Reshaping a minibinder against an anaerobic ribonucleotide reductase activating protein

The surface covered by this binder was mostly loops, with a little strand, on the anaerobic ribonucleoside-triphosphate reductase-activating protein from Bacillota. It mixed exposed hydrophobic side chains with charged and polar ones, and the 79-residue minibinder laid two helices across it. Every structure and binding effect described here was computed, and none was measured.

Target sequence: MKIRLAGIVTDSFVDGPGIRATIFAQGCPHRCAGCHNPHTHDPLGGVEMELEAVLAEIGRARHIQGVTFSGGEPFEQAQAFAELARRLKTKDTHLVIYSGYTFETLYARSRSDGAVFDLLSLADWLVDGPYVESLRDLSLPFRGSRNQRILLCKESMAAGRALQAMA

Starting binder: QRRRRSSRRRERAQRLRREIRKEFREIVKGLIELMDLVEDNEELSPETKREMKKEIFEIAQDLRRIYRALVRMLQRLPR

Structure prediction before any mutation:
Amino acid sequence: MKIRLAGIVTDSFVDGPGIRATIFAQGCPHRCAGCHNPHTHDPLGGVEMELEAVLAEIGRARHIQGVTFSGGEPFEQAQAFAELARRLKTKDTHLVIYSGYTFETLYARSRSDGAVFDLLSLADWLVDGPYVESLRDLSLPFRGSRNQRILLCKESMAAGRALQAMA
Amino acid sequence: QRRRRSSRRRERAQRLRREIRKEFREIVKGLIELMDLVEDNEELSPETKREMKKEIFEIAQDLRRIYRALVRMLQRLPR
């Protein structure tokens, strides 16, 4: 199975709690003004990798406290990211996903898209919502704008509504 | 002109933020190397290794807090 990535960083301190490996998806439809990762927008950019190669890169990361999916938009490759998440969860890896979609949008999609359902059900945290430059707030942990939320992802799935992990 | 001046200030802030983040990533790489030295030591007990690594992870928490403070202060760049 293949996945298209903008990059892998194995020592991130800014993409979730602790030190993490961050997997940056390539391709993003959101077109947020002031986007922090504009090079990830082109769905034909980046590098296509085998999932096993991605897992090997993560396995070489030392002393990490979890894995983060970010980028572009991971849910545009939901099948590949869901499989990656399943493999990571065999070792109980803490998983954070950044998405420009809201939980409500993803939850609605999950009813007809099994890959979206699976990915949402595996993540510990979802950082949801598009970056909105007029709401920029650099004091927020793990977020860029005030509209974005940090959600208890699998718990929100079970409840059918967004449950915040922190304010 | 006004729009162009605001865009240039935002670009300067973004560039400086990326440079600061890059330097902090180098510090985190050093912390990982330090945890390797602790883990690879043959005389320390497993309990002592866990305690030493816990202290090193606390530095990473402090680095994140400091990074956020510095980035927030970039709002003070001249318009």

The binder's first helix ran past target Asp11, Phe13, Ile19, Arg62 and His63. The second shared much of that patch and reached the target loop from Leu138 to Phe142. A script made swaps in the binder, and each design was built on and compared with the incumbent, the best so far.

The first design was p.Arg10Met/p.Met35Gln/p.Ala60Phe/p.Arg68Leu. Arg10 had grazed target Glu133, while Met35, Ala60 and Arg68 rested on target His63, Ile19 and Pro141, respectively. The combination was predicted to be harmful and was dropped. It could not be placed reliably on the target. A phenyl ring may have been too bulky where alanine had fitted, but no swap could be blamed individually.

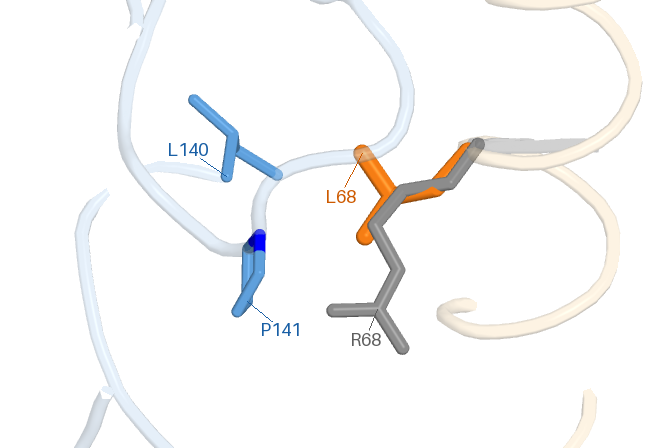
The p.Arg68Leu swap, laid onto the earlier pose near target Leu140 and Pro141, with the old side chain gray, the new one orange and target residues blue. Throughout, dashed lines are the polar contacts of just the one model drawn; some don't hold up in repeat predictions, and the text doesn't count them.

In p.Phe24Tyr/p.Phe57Leu/p.Arg64Leu/p.Arg72Asn, Phe24 and Arg64 had both leaned on target Phe13, with Arg64 also reaching target Phe142. Phe57 had covered target Ile19, His63 and Gln65, and Arg72 had met target Ser139. This was a poorer predicted binder, so the incumbent stayed. Its binding mode was uncertain, though disturbing two neighbors of target Phe13 together may have contributed.

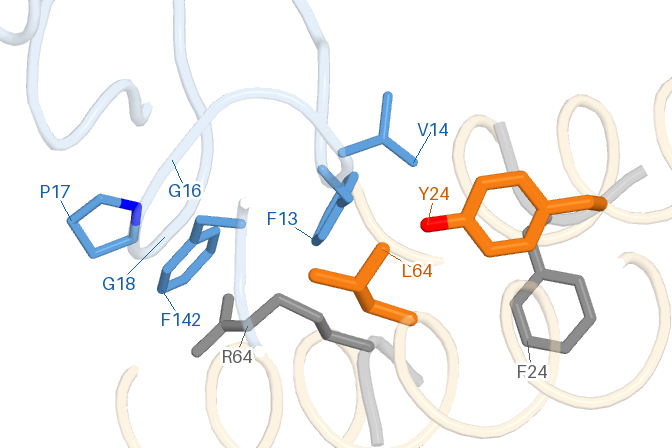
The p.Arg64Leu and p.Phe24Tyr swaps near target Phe13, Val14 and Phe142.

Next came p.Arg17Phe/p.Arg25Lys/p.Lys29Arg/p.Tyr67Asn. Arg17 had brushed target His36, Arg25 formed a salt bridge with target Asp11, Lys29 skimmed that same aspartate, and Tyr67 lay against target Phe13 and Val14. Predicted affinity was about unchanged, and the swaps were not kept. Phe17 and Lys25 held no lasting contact, and Arg29 and Asn67 made only glancing ones. Binder Leu63 settled onto target Phe13, perhaps offsetting the losses.

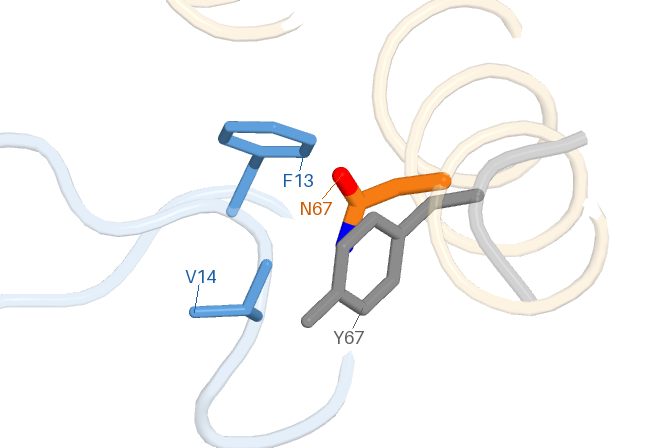
The p.Tyr67Asn swap beside target Phe13 and Val14.

The design p.Phe24Val/p.Asp36Leu/p.Phe57Arg/p.Leu63Thr altered Phe24 and Leu63 by target Phe13, Phe57 over target Ile19, and Asp36, which formed a salt bridge with target Arg62 and a hydrogen bond with target His63. It underperformed in silico and was discarded. No dependable pose emerged. Leucine cannot replace a carboxylate's polar bonds, and arginine brought charge to a partly greasy site, so either could have been costly.

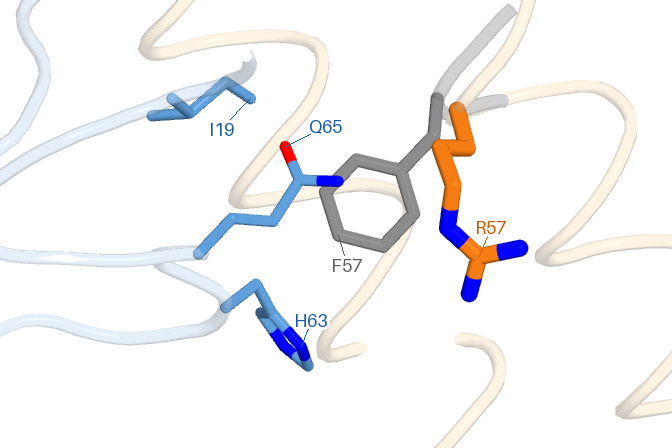
The p.Phe57Arg swap, laid onto the earlier pose near target Ile19, His63 and Gln65.

The single swap p.Lys29Arg replaced a lysine that only just reached target Asp11. It was predicted to be harmless, without displacing the incumbent. Arg29 did form a salt bridge with that aspartate, but binder Arg25 already offered one, and a second probably added little.

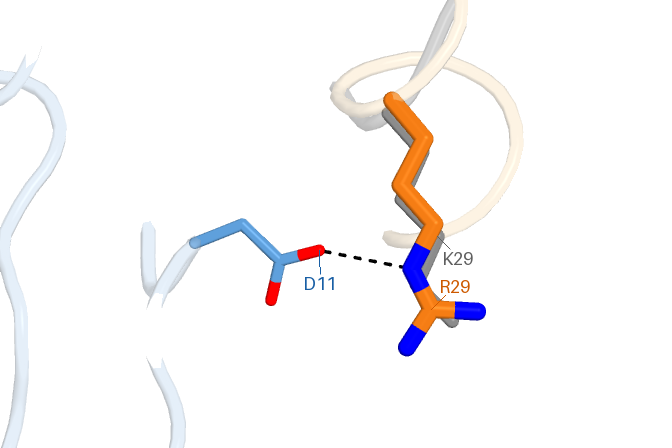
The p.Lys29Arg swap beside target Asp11.

With p.Arg72Lys, the residue exchanged had been resting on target Ser139. Predicted affinity stayed roughly level, and arginine was retained. The lysine touched that serine more faintly, suggesting that little depended on this contact.

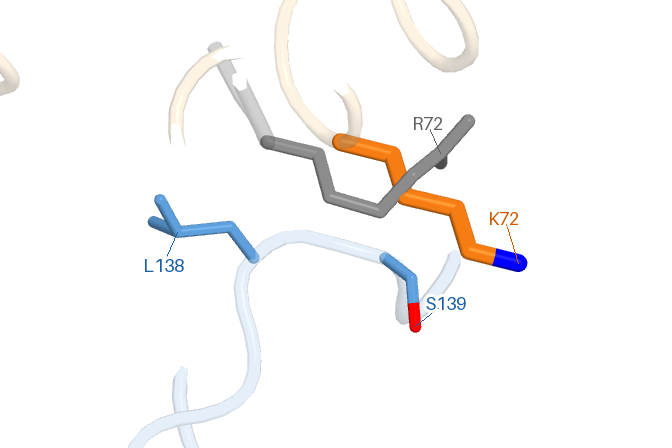
The p.Arg72Lys swap near target Leu138 and Ser139.

In p.Arg10Asn/p.Arg64Ile, Arg10 had been at the fringe by target Glu133, and Arg64 against target Phe13 and Phe142. The pair performed much like the incumbent in silico and was left behind. Asn10 grazed target Arg136, and Ile64 kept only target Phe13. Binder Phe57 and Ala60 lost target His63 and Ile19, respectively, while binder Arg17, Asp40 and Gln75 picked up target Leu138, Arg62 and Asp137. Gains and losses apparently balanced.

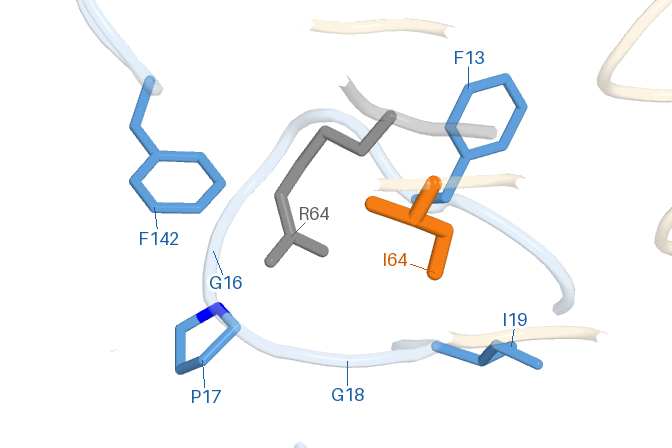
The p.Arg64Ile swap near target Phe13, Ile19 and Phe142.

The swap p.Leu63Lys changed a leucine in marginal contact with target Phe13. Predicted affinity decreased, and the leucine stayed. The complex could no longer be modelled with confidence, which so small a contact does not explain. Perhaps this leucine helped hold the binder's helices together.

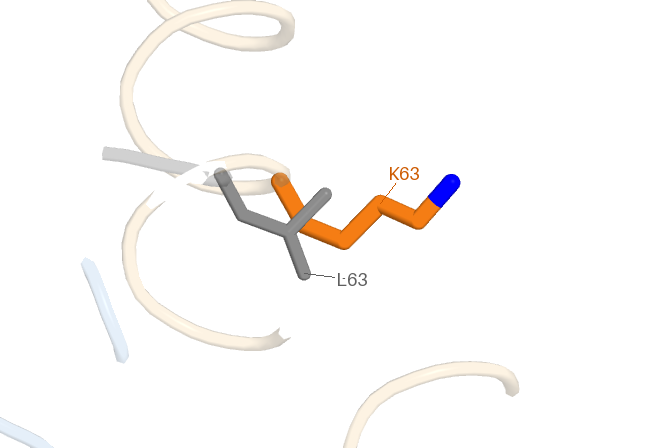
The p.Leu63Lys swap, with no target residue close enough to be drawn.

Then p.Gln14Thr/p.Tyr67Lys exchanged Gln14, which had no persistent partner, and Tyr67, which covered target Phe13 and Val14. The result was a poorer predicted binder and was rejected. Its placement was unreliable. Since a design with neutral asparagine at 67 had been tolerated, charge beside those hydrophobic residues was a likelier problem than losing the ring, although threonine may also have weakened the helix.

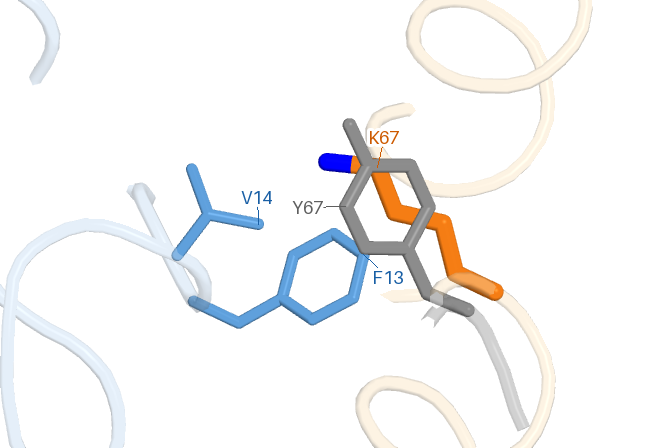
The p.Tyr67Lys swap beside target Phe13 and Val14.

On its own, p.Phe57Leu replaced the ring spanning target Ile19, His63 and Gln65. It was predicted to be helpful, and this design became the incumbent. Leu57 kept target Ile19 and Gln65 while releasing His63, so a smaller aliphatic side chain presumably fitted more comfortably. The same swap had appeared in the second design, where its companions probably masked the benefit.

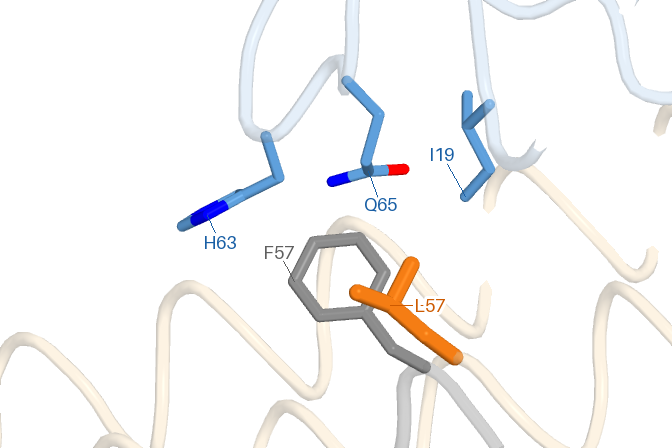
The p.Phe57Leu swap near target Ile19, His63 and Gln65.

In p.Ala60Val/p.Arg68Tyr, Ala60 had sat on target Ile19, while Arg68 by now only skimmed target Leu138, Leu140 and Arg143. The design outperformed the incumbent in silico, and both swaps were carried forward. Val60 stayed on target Ile19. Tyr68 lay along target Ser139, Leu140 and Pro141 and hydrogen-bonded to the backbone of target Phe142. Binder Asp40 and Gln75 gained polar bonds to target Arg62 and Asp137, although binder Arg17 approached the like-charged target Arg136. Tyrosine's combination of ring and hydroxyl plausibly suited the loop, but valine's share could not be separated.

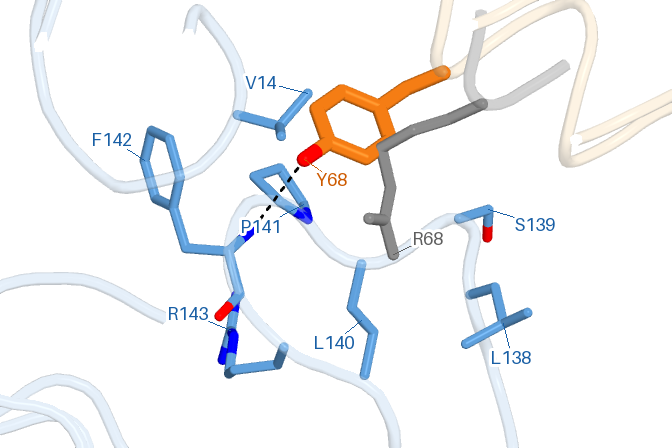
The p.Arg68Tyr swap along the target loop from Leu138 to Arg143.

Of the residues changed by p.Glu39Asp/p.Glu55Ala/p.Ile59Gly/p.Gln61Asp, only Glu39 had a steady partner, target His63. Predicted affinity increased, making this the new incumbent. Asp39 scarcely reached the histidine, and the other new residues stayed off the target. Binder Ile32 and Asp36 closed onto target Arg62 as binder Asp40 lost its salt bridge there. The helices may have resettled, but the contacts gave no clear explanation.

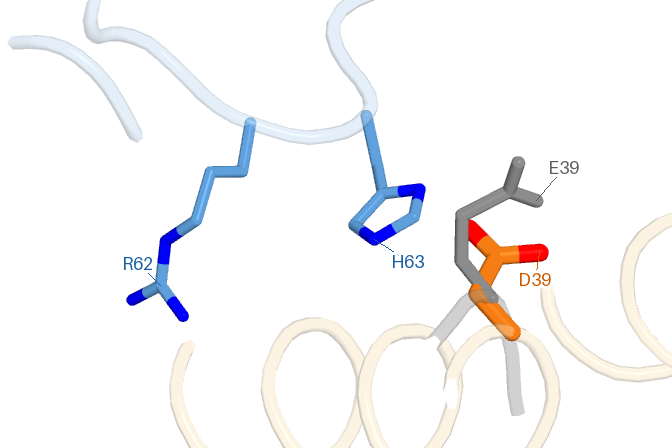
The p.Glu39Asp swap near target Arg62 and His63.

The design p.Leu57Met/p.Tyr68Trp changed the leucine on target Ile19 and Gln65 and the tyrosine along target Ser139 to Phe142. It was a far poorer predicted binder and went no further. Met57 kept the leucine's partners and added target Gly18. Trp68 met target Val14 and Pro141 but lost Ser139, Leu140 and the backbone hydrogen bond. That lost grip seemed the likelier cause, though neither swap was tested alone.

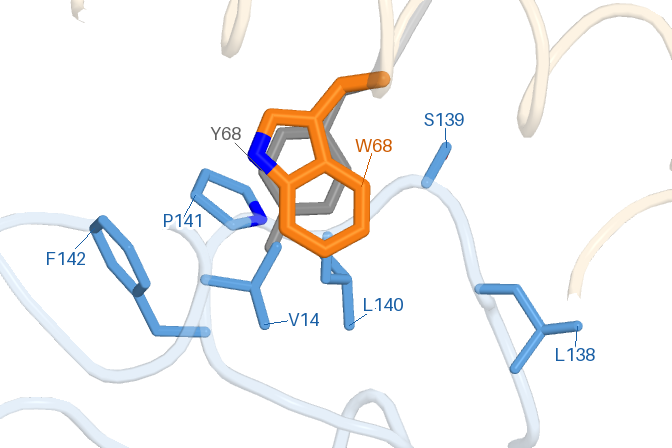
The p.Tyr68Trp swap near target Val14 and the loop from Leu138 to Phe142.

With p.Gln14Glu/p.Phe24Ala/p.Arg72Lys, Gln14 had been brushing target Arg136, Phe24 had been against target Phe13, and Arg72 against target Ser139. This was a better predicted binder and took over as incumbent. Glu14 formed a salt bridge with target Arg136, Ala24 and Lys72 kept their predecessors' partners, and binder Arg64 gained packing on target Phe13. Because p.Arg72Lys alone had been neutral earlier, the new charge pair or the extra room around target Phe13 probably mattered more.

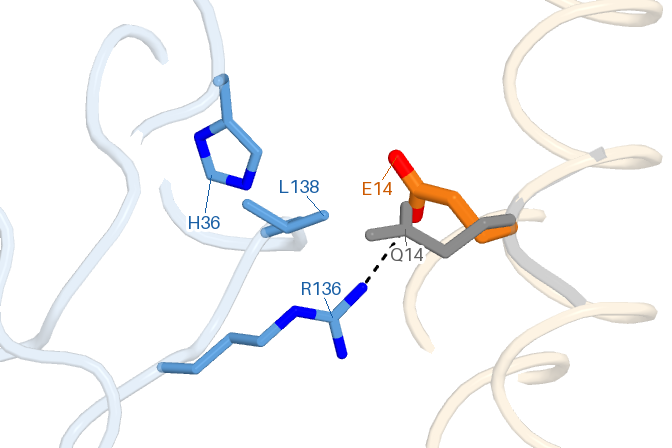
The p.Gln14Glu swap near target His36, Arg136 and Leu138.

The swap p.Leu57Ile put an isomer in place of the leucine on target Ile19 and Gln65. It was predicted to be harmless but no improvement, so leucine remained. Ile57 had the same partners, suggesting that size and hydrophobicity counted for more than branching.

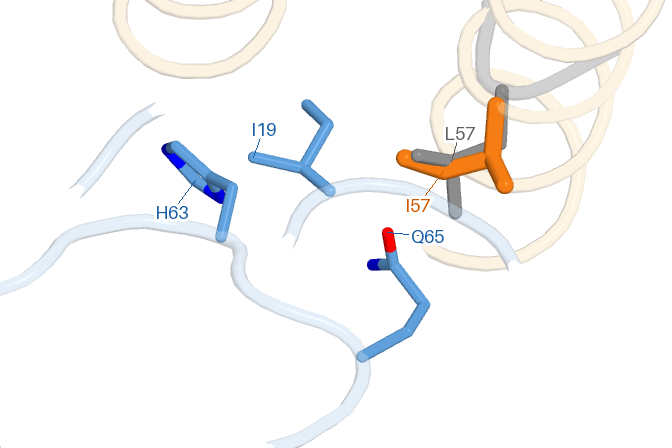
The p.Leu57Ile swap near target Ile19, His63 and Gln65.

In p.Arg25Thr/p.Met35Ser/p.Arg64His/p.Tyr67Met, Arg25 had touched target Val9 and paired with target Asp11, Met35 had rested on target His63, and Tyr67 on target Phe13 and Val14. Arg64 had lain against target Phe13 and Phe142, hydrogen-bonding to the backbone of target Phe13 and Gly18. Predicted affinity decreased sharply, and the incumbent stood. Thr25 lost the salt bridge, Ser35 hardly reached its histidine, His64 lost the bond to target Gly18, and Met67 let go of target Val14. Binder Asp36 also lost its hydrogen bond to target His63. Other swaps at 25, 64 and 67 had been tolerated earlier, so the damage was probably cumulative.

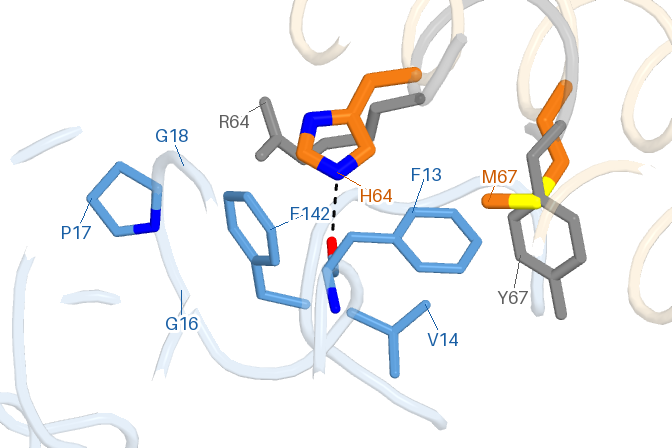
The p.Arg64His and p.Tyr67Met swaps near target Phe13, Val14, Gly18 and Phe142.

The best design overall was therefore the one completed by p.Gln14Glu/p.Phe24Ala/p.Arg72Lys, which also carried p.Phe57Leu, p.Ala60Val/p.Arg68Tyr and p.Glu39Asp/p.Glu55Ala/p.Ile59Gly/p.Gln61Asp. It was a far better predicted binder than the start, with a confidently modelled interface.

Final binder: QRRRRSSRRRERAERLRREIRKEAREIVKGLIELMDLVDDNEELSPETKREMKKAILEGVDDLRRIYYALVKMLQRLPR

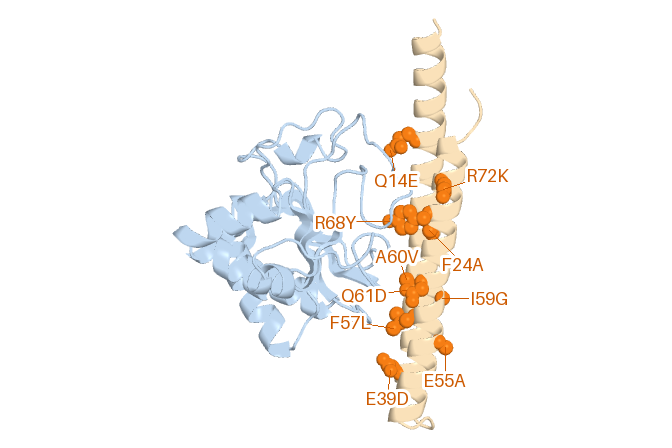
The whole final complex, with the target pale blue, the binder pale orange and side chains that differ from the start as orange spheres.

For this target, the predictions favored compact hydrophobic cover over its Phe13 and Ile19, from binder Ala24, Val28, Ile32, Val60 and leucine or isoleucine at 57. Binder Tyr67 covered target Phe13 and Val14, while Arg64 and Tyr68 combined packing with hydrogen bonds to the target backbone. Around that center, the favored design matched charges, with binder Glu14 facing target Arg136, Arg25 facing target Asp11 and Asp36 facing target Arg62. Binder positions 29 and 72 accepted either lysine or arginine.

The predictions argued against lysine at binder position 63 and against shortening several interface side chains at once. Less certainly, because these swaps came in groups, they disfavored positive charge at 57 or 67, a large ring at 60, leucine in place of Asp36, and tryptophan in place of Tyr68.